Scientist: The target is an Activator of Hsp90 ATPase homologue 1/2-like C-terminal domain-containing protein from Actinomycetes: MTDGTLETIDGRPALRFERTLAHSVERVWRAVSVPAELERWFPAAAEWTPATGETFEAYGATGEVIEVDAPHRLAWTFGGERYSFDLTAEGDGCRLIFIHVFGDRAIAAQTAAGWETYFARLEPHLAGGFLSEAEAHGSWDRWEELHERYAERFGVDPTPGRQFLEAQRAGQ

The starting nanobody is: EVQLVESGGGLVQPGRSLTLSCAASGFTIGNAVMGWYRQAPGKQRELVAAIWGSSIIYADSVKGRFTISRDNAKNSIYLQMNSLRPEDTALYYCAAALYIDNRSYWGQGTQVTVSS

Backbone model:
């Protein structure tokens, strides 16, 4: 299922993902903001509170928290790129919008494939389970399928993502 | 902000040894598939060796002569190249493939030239 969209925000390429989750806004807020929860499903667990203006460490690099309006909005920068979660109540559940603003449209398809495999881990985590990274990308077969579909949808040359995949499979 | 900086290339005679180094910044190398690639003039870039977790792989053409290693404290990888041959002449690149952002990163390369 490929529900990510490629947009332009402030003149830069941006990916937008939306999820409707059968969990309260407060529960989803913890999953996207608390480091111990992020470790279970998100690609990097930020060492943060979080608090607006805080610098933090993640994955061996430094970022900055831009905005915190708990339990609805979290935004940060990392590696010169911008990320945000927006959460709104939807019945007894939560609508989550994730936006990643980055610098190079050429990698949009591989970036989208990556996010979709990470978001596949969110609902198992919310339900008290655990889906591993390898299970989420299907030993790279699911990632490949997603990447090729996103490359076609976005009109992006699939070569960079195929090269990335080749490197990942070589390391297995 | 991810950077890979290679060093240690040079001109050497056949049969001699060189050690290449790659210093990484902007990520922790333990979180990536790290590798050495090479490109001879007019040829495609090819994998030489890769290291990931406890796994190591080598191209057939270099097995038994080259050794990849990792120093997590220095956030660096190395390529020990023994018994060098003229066909090892190439621009050698350090590369990282990170699952965290689904990207490959490349250094600018260091030249190795093997000739008498």
């Amino acid at each position: 299922m490929t529900d990510g969209t490629l947009e332009t925000i402030d003149g830069r390429p941006a990916l937008r993902f939306e999820r409707t989750l059968a969990h309260s806004v407060e529960r989803v807020w913890r999953a996207v903001s608390v480091p111990a929860e992020l470790e279970r499903w998100f690609p990097a667990a930020a060492e943060w509170t979080p608090a607006t203006g805080e610098t933090f460490e993640a994955y061996g690099a430094t970022g900055e928290v831009i905005e915190v309006d708990a339990p609805h909005r979290l935004a940060w920068t990392f590696g010169g790129e911008r990320y945000s979660f927006d959460l709104t109540a939807e019945g007894d559940g939560c609508r989550l919008i994730f936006i990643h603003v980055f610098g190079d449209r050429a990698i949009a398809a591989q970036t989208a494939a990556g996010w979709e495999t990470y978001f596949a881990r969110l609902e198992p985590h919310l339900a008290g389970g655990f889906l591993s990274e390898a299970e989420a990308h299907g030993s790279w077969d699911r990632w490949e399928e997603l990447h090729e579909r996103y490359a076609e949808r976005f009109g992006v040359d699939p070569t960079p993502g195929r090269q990335f995949l080749e490197a990942q499979r070589a390391g297995q | 902000e991810v950077q890979l900086v290679e060093s240690g290339g040079g001109l050497v005679q056949p049969g001699r040894s060189l050690t290449l180094s790659c210093a990484a910044s902007g990520f922790t190398i333990g979180n990536a598939v790290m590798g050495w690639y090479r490109q001879a003039p007019g040829k495609q870039r090819e994998l030489v060796a890769a290291i990931w977790g406890s796994s190591i792989i080598y191209a057939d053409s270099v097995k038994g002569r080259f050794t990849i290693s990792r120093d997590n404290a220095k956030n660096s990888i190395y390529l020990q190249m023994n018994s060098l041959r003229p066909e090892d002449t190439a621009l050698y690149y350090c590369a990282a493939a990170l699952y965290i952002d689904n990207r490959s990163y490349w250094g600018q390369g260091t030249q190795v030239t093997v000739s008498s």

How does it sit?

Colleague: Numbering each chain sequentially, without an antibody scheme, CDR3 makes most of the contacts, through A97, Y99, I100, N102 and R103. In CDR1, N31 meets target Y59, and V33 meets target Q168 and G171. CDR2 lies against the target's C-terminal end. All structures and outcomes here come from computation, with no affinity measured.

Scientist: L98 in CDR3 only grazes target F164 and Q168. Does the L98Y variant lose affinity?

Colleague: Yes, predicted affinity is lost. The variant has no reliable pose, so I can only suggest that the rigid ring fits less easily than leucine.

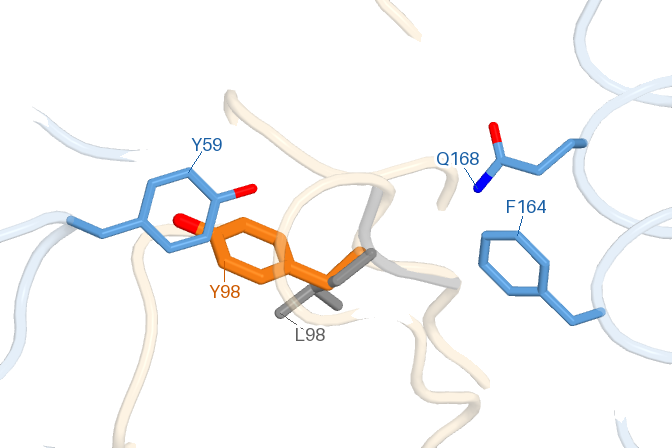
L98Y overlaid on the parent's pose near target Y59, F164 and Q168, with the old side chain gray, the new one orange and target residues blue. Dashes in these pictures mark polar contacts in a single prediction; the text counts only contacts that most of the models share.

Scientist: I100 rests against target P43, A44 and Y59, and its backbone hydrogen-bonds to Y118. What does I100V do to affinity?

Colleague: It lowers predicted affinity. The new contacts are uncertain, but valine is a carbon shorter and may fill that nonpolar patch less well.

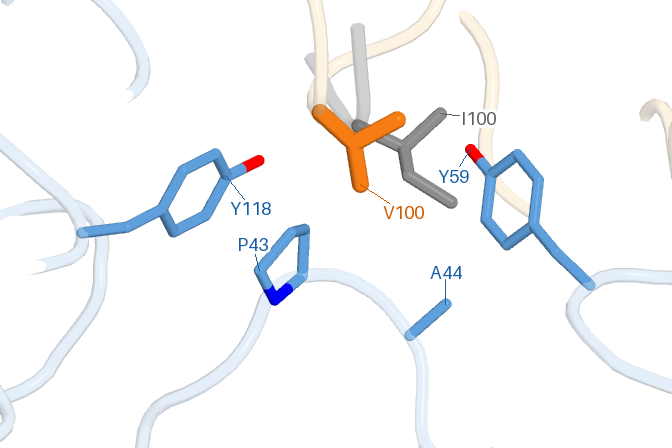
I100V overlaid on the parent's pose, with target P43, A44, Y59 and Y118.

Scientist: Y99 hydrogen-bonds to target T117 and Y118 and lies against Y118, E133, H137 and W140. R103 forms a salt bridge with target E81 and touches I107. Should we expect Y99F with R103Y to improve the binder?

Colleague: No, expect a decline. No dependable pose emerges. Losing the hydroxyl at 99 or the charge at 103 could be responsible, and this variant cannot separate them.

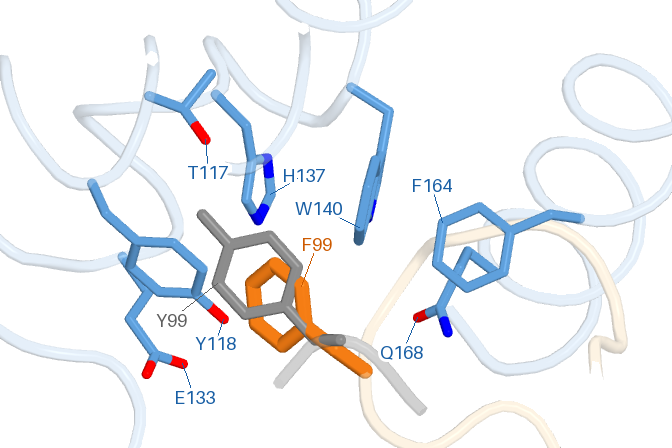
Y99F overlaid on the parent's pose, with target T117, Y118, E133, H137 and W140.

Scientist: S55 in CDR2 just brushes target G171. Does S55R lose affinity?

Colleague: No, it gains predicted affinity and becomes the parent. Arginine lies along target Q172 and hydrogen-bonds to its backbone, apparently spanning a gap that serine cannot.

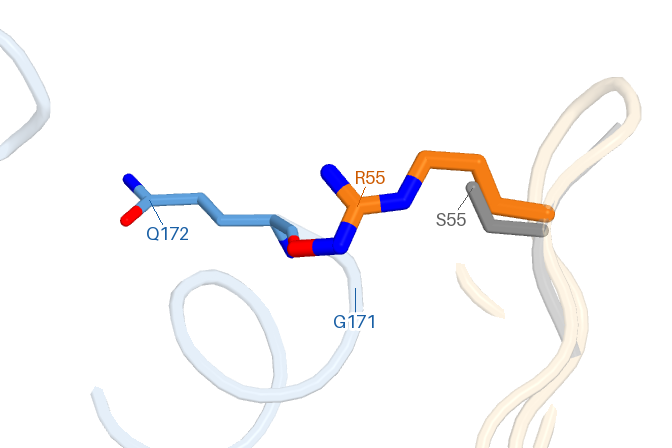
S55R beside target G171 and Q172.

Scientist: Y99 still sits among target Y118, E133, H137 and W140, while binder D101 hardly reaches target T111 and Y118. What does Y99W with D101I do?

Colleague: It lowers predicted affinity sharply, leaving the pose uncertain. Tryptophan may be too large here, or removing the aspartate may unsettle the loop; neither replacement is isolated.

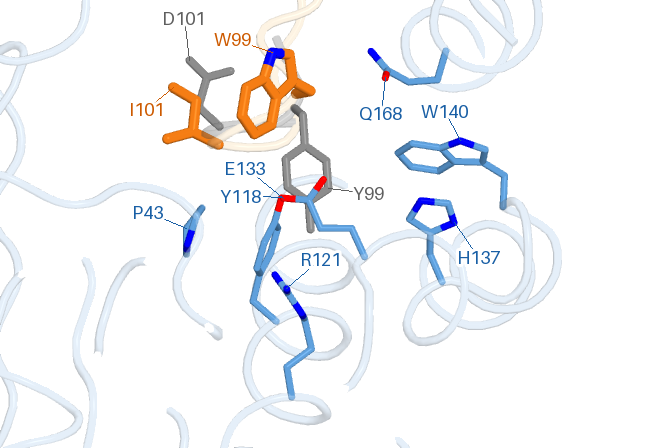
Y99W and D101I, with target Y118, E133, H137 and W140.

Scientist: R103 pairs with target E81 and leans on I107. If we introduced R103N, should we expect improvement?

Colleague: No, expect a large decline. There is no trustworthy pose, but asparagine is short and neutral, so it cannot keep the salt bridge, which probably matters.

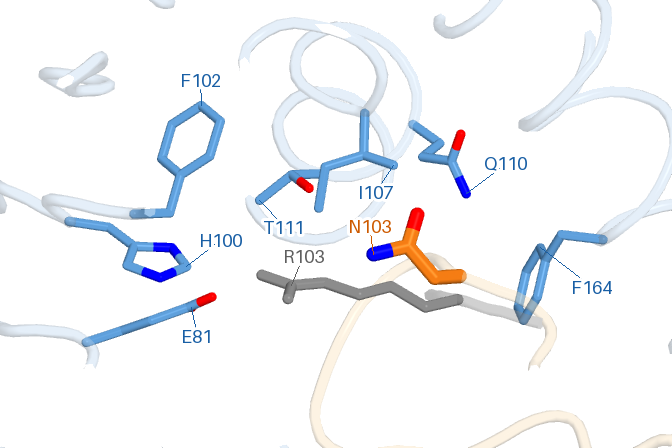
R103N overlaid on the parent's pose, with target E81, H100, F102 and I107.

Scientist: F27 in CDR1 skims target Y59 and G60. A97 in CDR3 contacts target F164, and its backbone hydrogen-bonds to Q168. Does F27N with A97Y lose affinity?

Colleague: Yes, a large loss is predicted, with no clear placement. Tyrosine may crowd the target helix, or losing phenylalanine may disturb the shape of CDR1. Either or both could contribute.

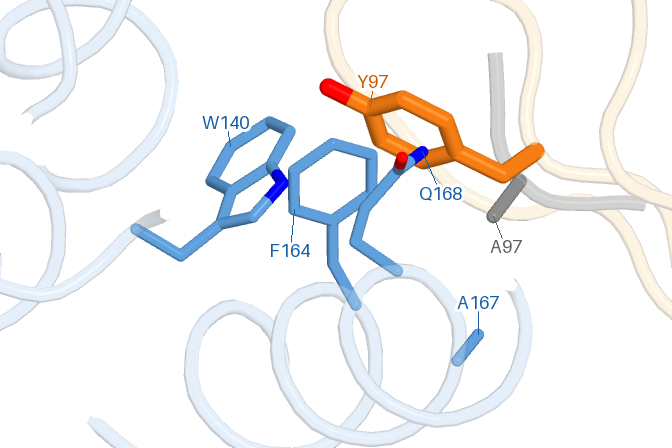
A97Y overlaid on the parent's pose, with target W140, F164, A167 and Q168.

Scientist: N31 lies against target Y59. What does N31F do to affinity?

Colleague: Nothing meaningful; predicted affinity holds steady, and the parent keeps N31. Phenylalanine meets the same tyrosine, so an aromatic ring seems to add little here.

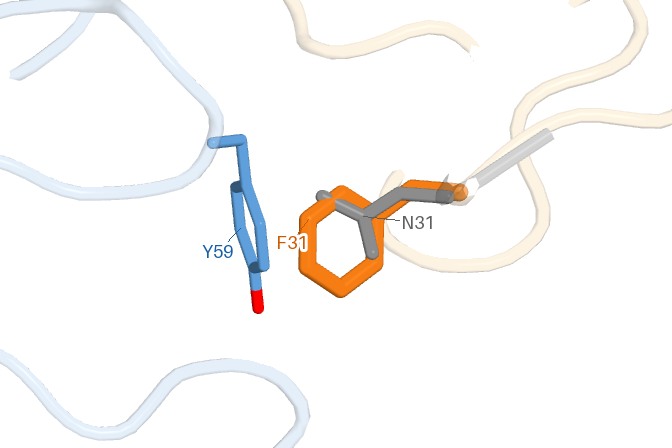
N31F beside target Y59.

Scientist: I57 in CDR2 touches target A170. N102 in CDR3 contacts target F164 and hydrogen-bonds to Y118, W143 and, through its backbone, Q110. Should I57T with N102W improve the binder?

Colleague: Yes, a large improvement is expected, and both replacements enter the parent. T57 hydrogen-bonds to the backbone of target A170. W102 keeps the Q110 bond and nestles among target P43, T111, G114, W115, Y118, W140, W143 and F164. Binder A50 and A97 gain packing against target A170 and Q168 respectively, while binder Y99 and I100 lose their backbone bonds to target Y118. Filling an aromatic pocket plausibly helps, though the two replacements share the credit.

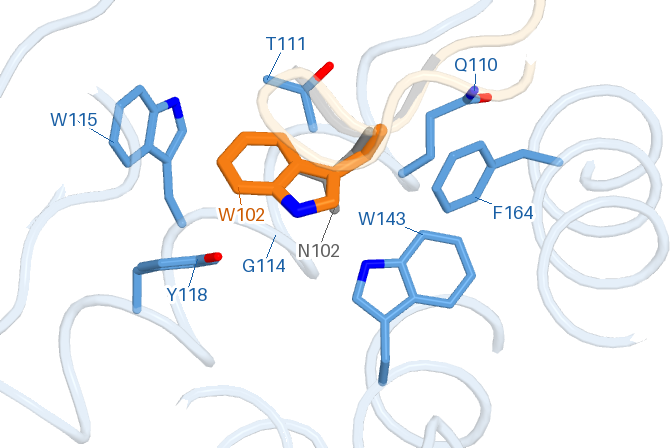
N102W among target Q110, T111, G114, W115, Y118, W143 and F164.

Scientist: W102 now occupies that pocket, beside target W115 and Y118. Does W102V lose affinity?

Colleague: Yes, predicted affinity falls steeply. The pose is unresolved, but valine, although hydrophobic, is probably too small to fill the space.

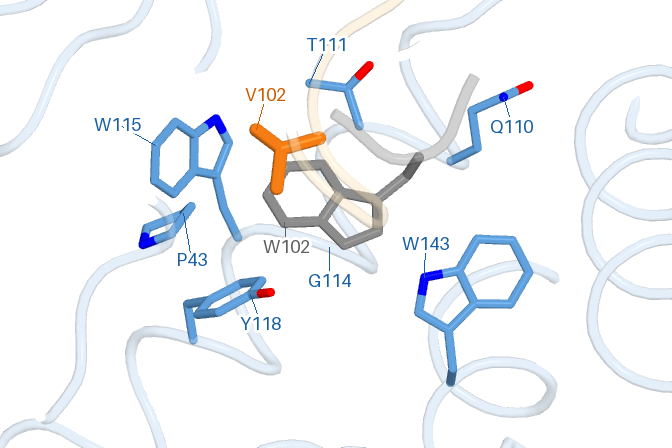
W102V, with target P43, T111, G114, W115, Y118 and W143.

Scientist: R103 still contacts target E81 and I107. What does R103F do?

Colleague: It greatly lowers predicted affinity and gives no reliable pose. A ring might suit target I107, but cannot pair with E81. As with asparagine, the missing charge is the likely cost.

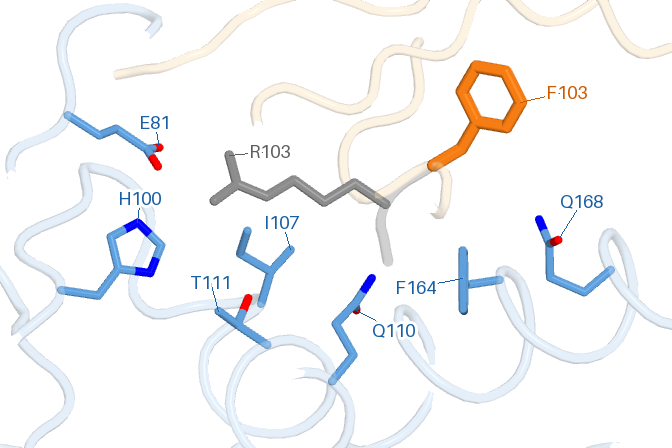
R103F, with target E81, H100, I107 and Q110.

Scientist: R55 lies along target Q172 and bonds to its backbone. If we introduced R55A, should the binder improve?

Colleague: No, expect a large decline. Alanine makes only glancing contact with target G171 and Q172. Like serine, it seems to lack the necessary reach.

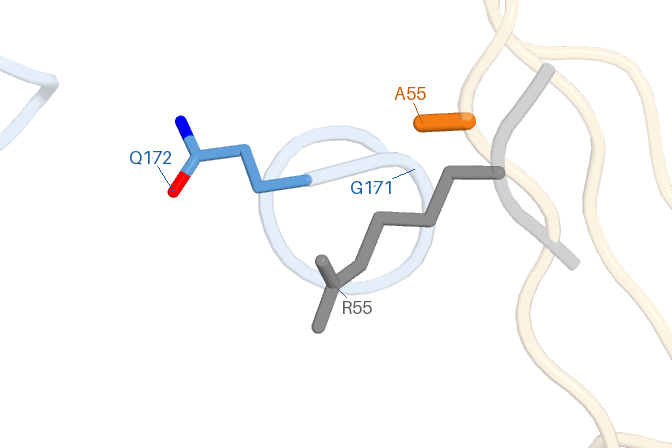
R55A beside target G171 and Q172.

Scientist: W102 contacts target P43, T111 and W115 along with the rest of its pocket. Does W102Y lose affinity?

Colleague: Yes, the predicted loss is large. Tyrosine keeps the backbone bond to target Q110 and still meets G114, Y118, W140, W143 and F164, but gives up P43, T111 and W115. Binder A97 also stops packing against target Q168. The pocket appears to need tryptophan's broader double ring.

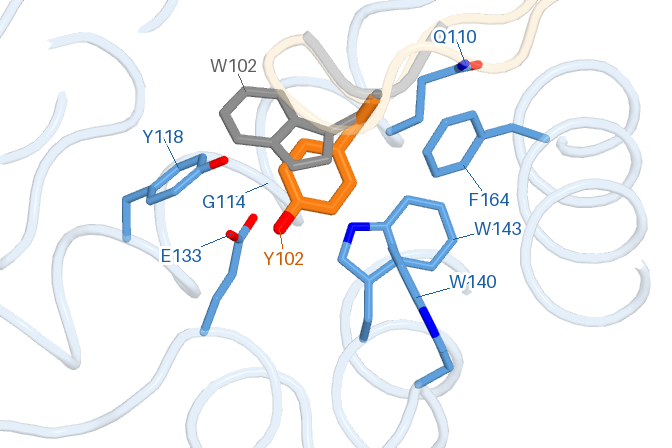
W102Y, with target Q110, G114, Y118, W140, W143 and F164.

Scientist: A97 sits against target F164 and Q168, with a backbone bond to the latter. What does A97W do?

Colleague: It lowers predicted affinity greatly, and no settled pose results. There is probably little room beside that helix, which would also fit the variant containing A97Y.

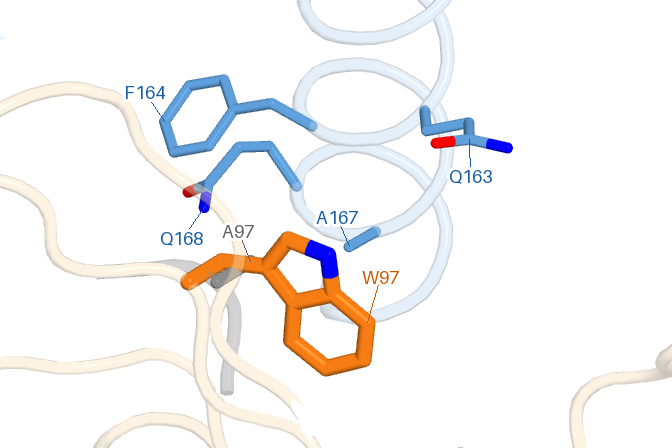
A97W, with target Q163, F164, A167 and Q168.

Scientist: W52 in CDR2 rests on target G171. Should we expect W52G to improve the binder?

Colleague: Yes, improvement is expected, and this becomes the parent. Glycine scarcely reaches G171. Binder T57 gains packing against target A170, while binder A97 loses its packing against target Q168. Removing bulk may let CDR2 settle differently, but the contacts do not clearly explain the gain.

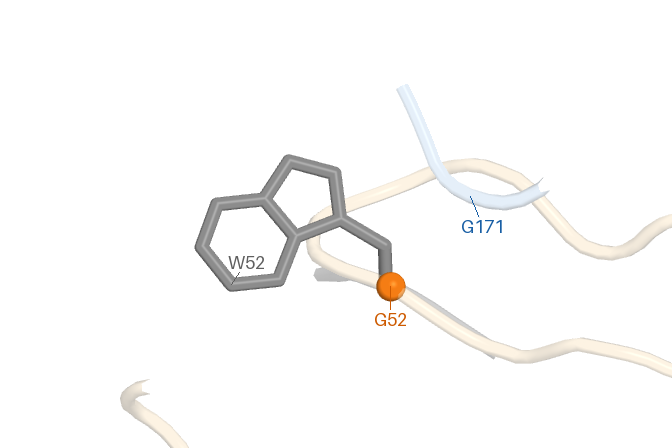
W52G beside target G171.

Scientist: In this parent, W102 touches target P43, T111, G114, W115, Y118 and F164, and its backbone bonds to Q110. Does W102P lose affinity?

Colleague: Yes, a severe loss is predicted, without a dependable pose. Proline removes the large ring system and the backbone NH, and restricts the loop's shape. Any of these could hurt.

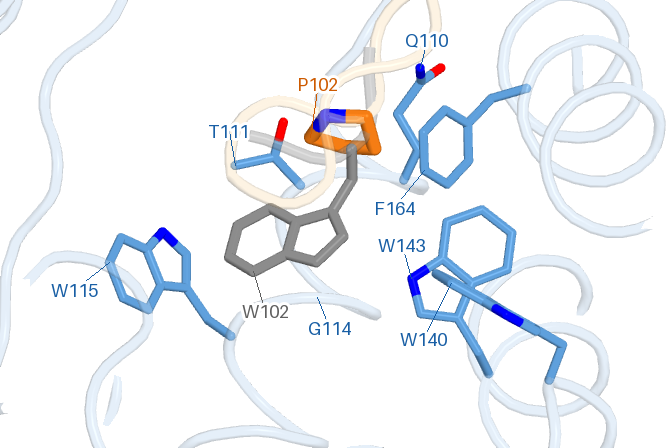
W102P overlaid on the parent's pose, with target Q110, T111, G114, W115 and F164.

Scientist: Which design ranks highest overall?

Colleague: The one carrying W52G, S55R, I57T and N102W. It is predicted to be far better than the start, with a confidently modelled interface: EVQLVESGGGLVQPGRSLTLSCAASGFTIGNAVMGWYRQAPGKQRELVAAIGGSRITYADSVKGRFTISRDNAKNSIYLQMNSLRPEDTALYYCAAALYIDWRSYWGQGTQVTVSS

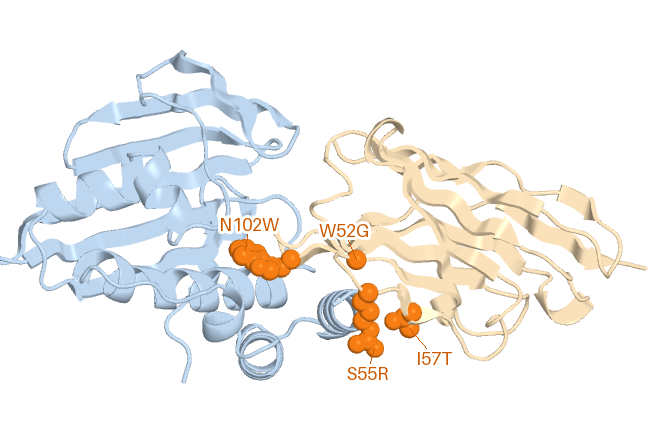
The whole final complex, with the target pale blue, the binder pale orange and side chains that differ from the start as orange spheres.

Scientist: What does this target want from a binder?

Colleague: In CDR3, the predictions favor tryptophan at 102, filling the pocket around target G114, W115 and Y118, and arginine at 103, pairing with target E81. They prefer small alanine at 97 beside target F164, leucine over tyrosine at 98, and isoleucine over valine at 100 against target Y59. Binder Y99 hydrogen-bonds to target Y118 and H137 in the best design and seems worth keeping, although it is only ever replaced alongside another residue.

In CDR2, they favor a long arginine at 55 to reach target Q172, and glycine over tryptophan at 52. Threonine at 57 offers a hydrogen bond to the backbone of target A170, but its separate contribution is unknown. In CDR1, position 31 accepts asparagine or phenylalanine about equally.

The predictions argue against shrinking 102 or 55, removing the charge at 103, and putting large rings at 97 or 98. Added bulk seems to pay only where the target has a pocket to fill or a partner to reach.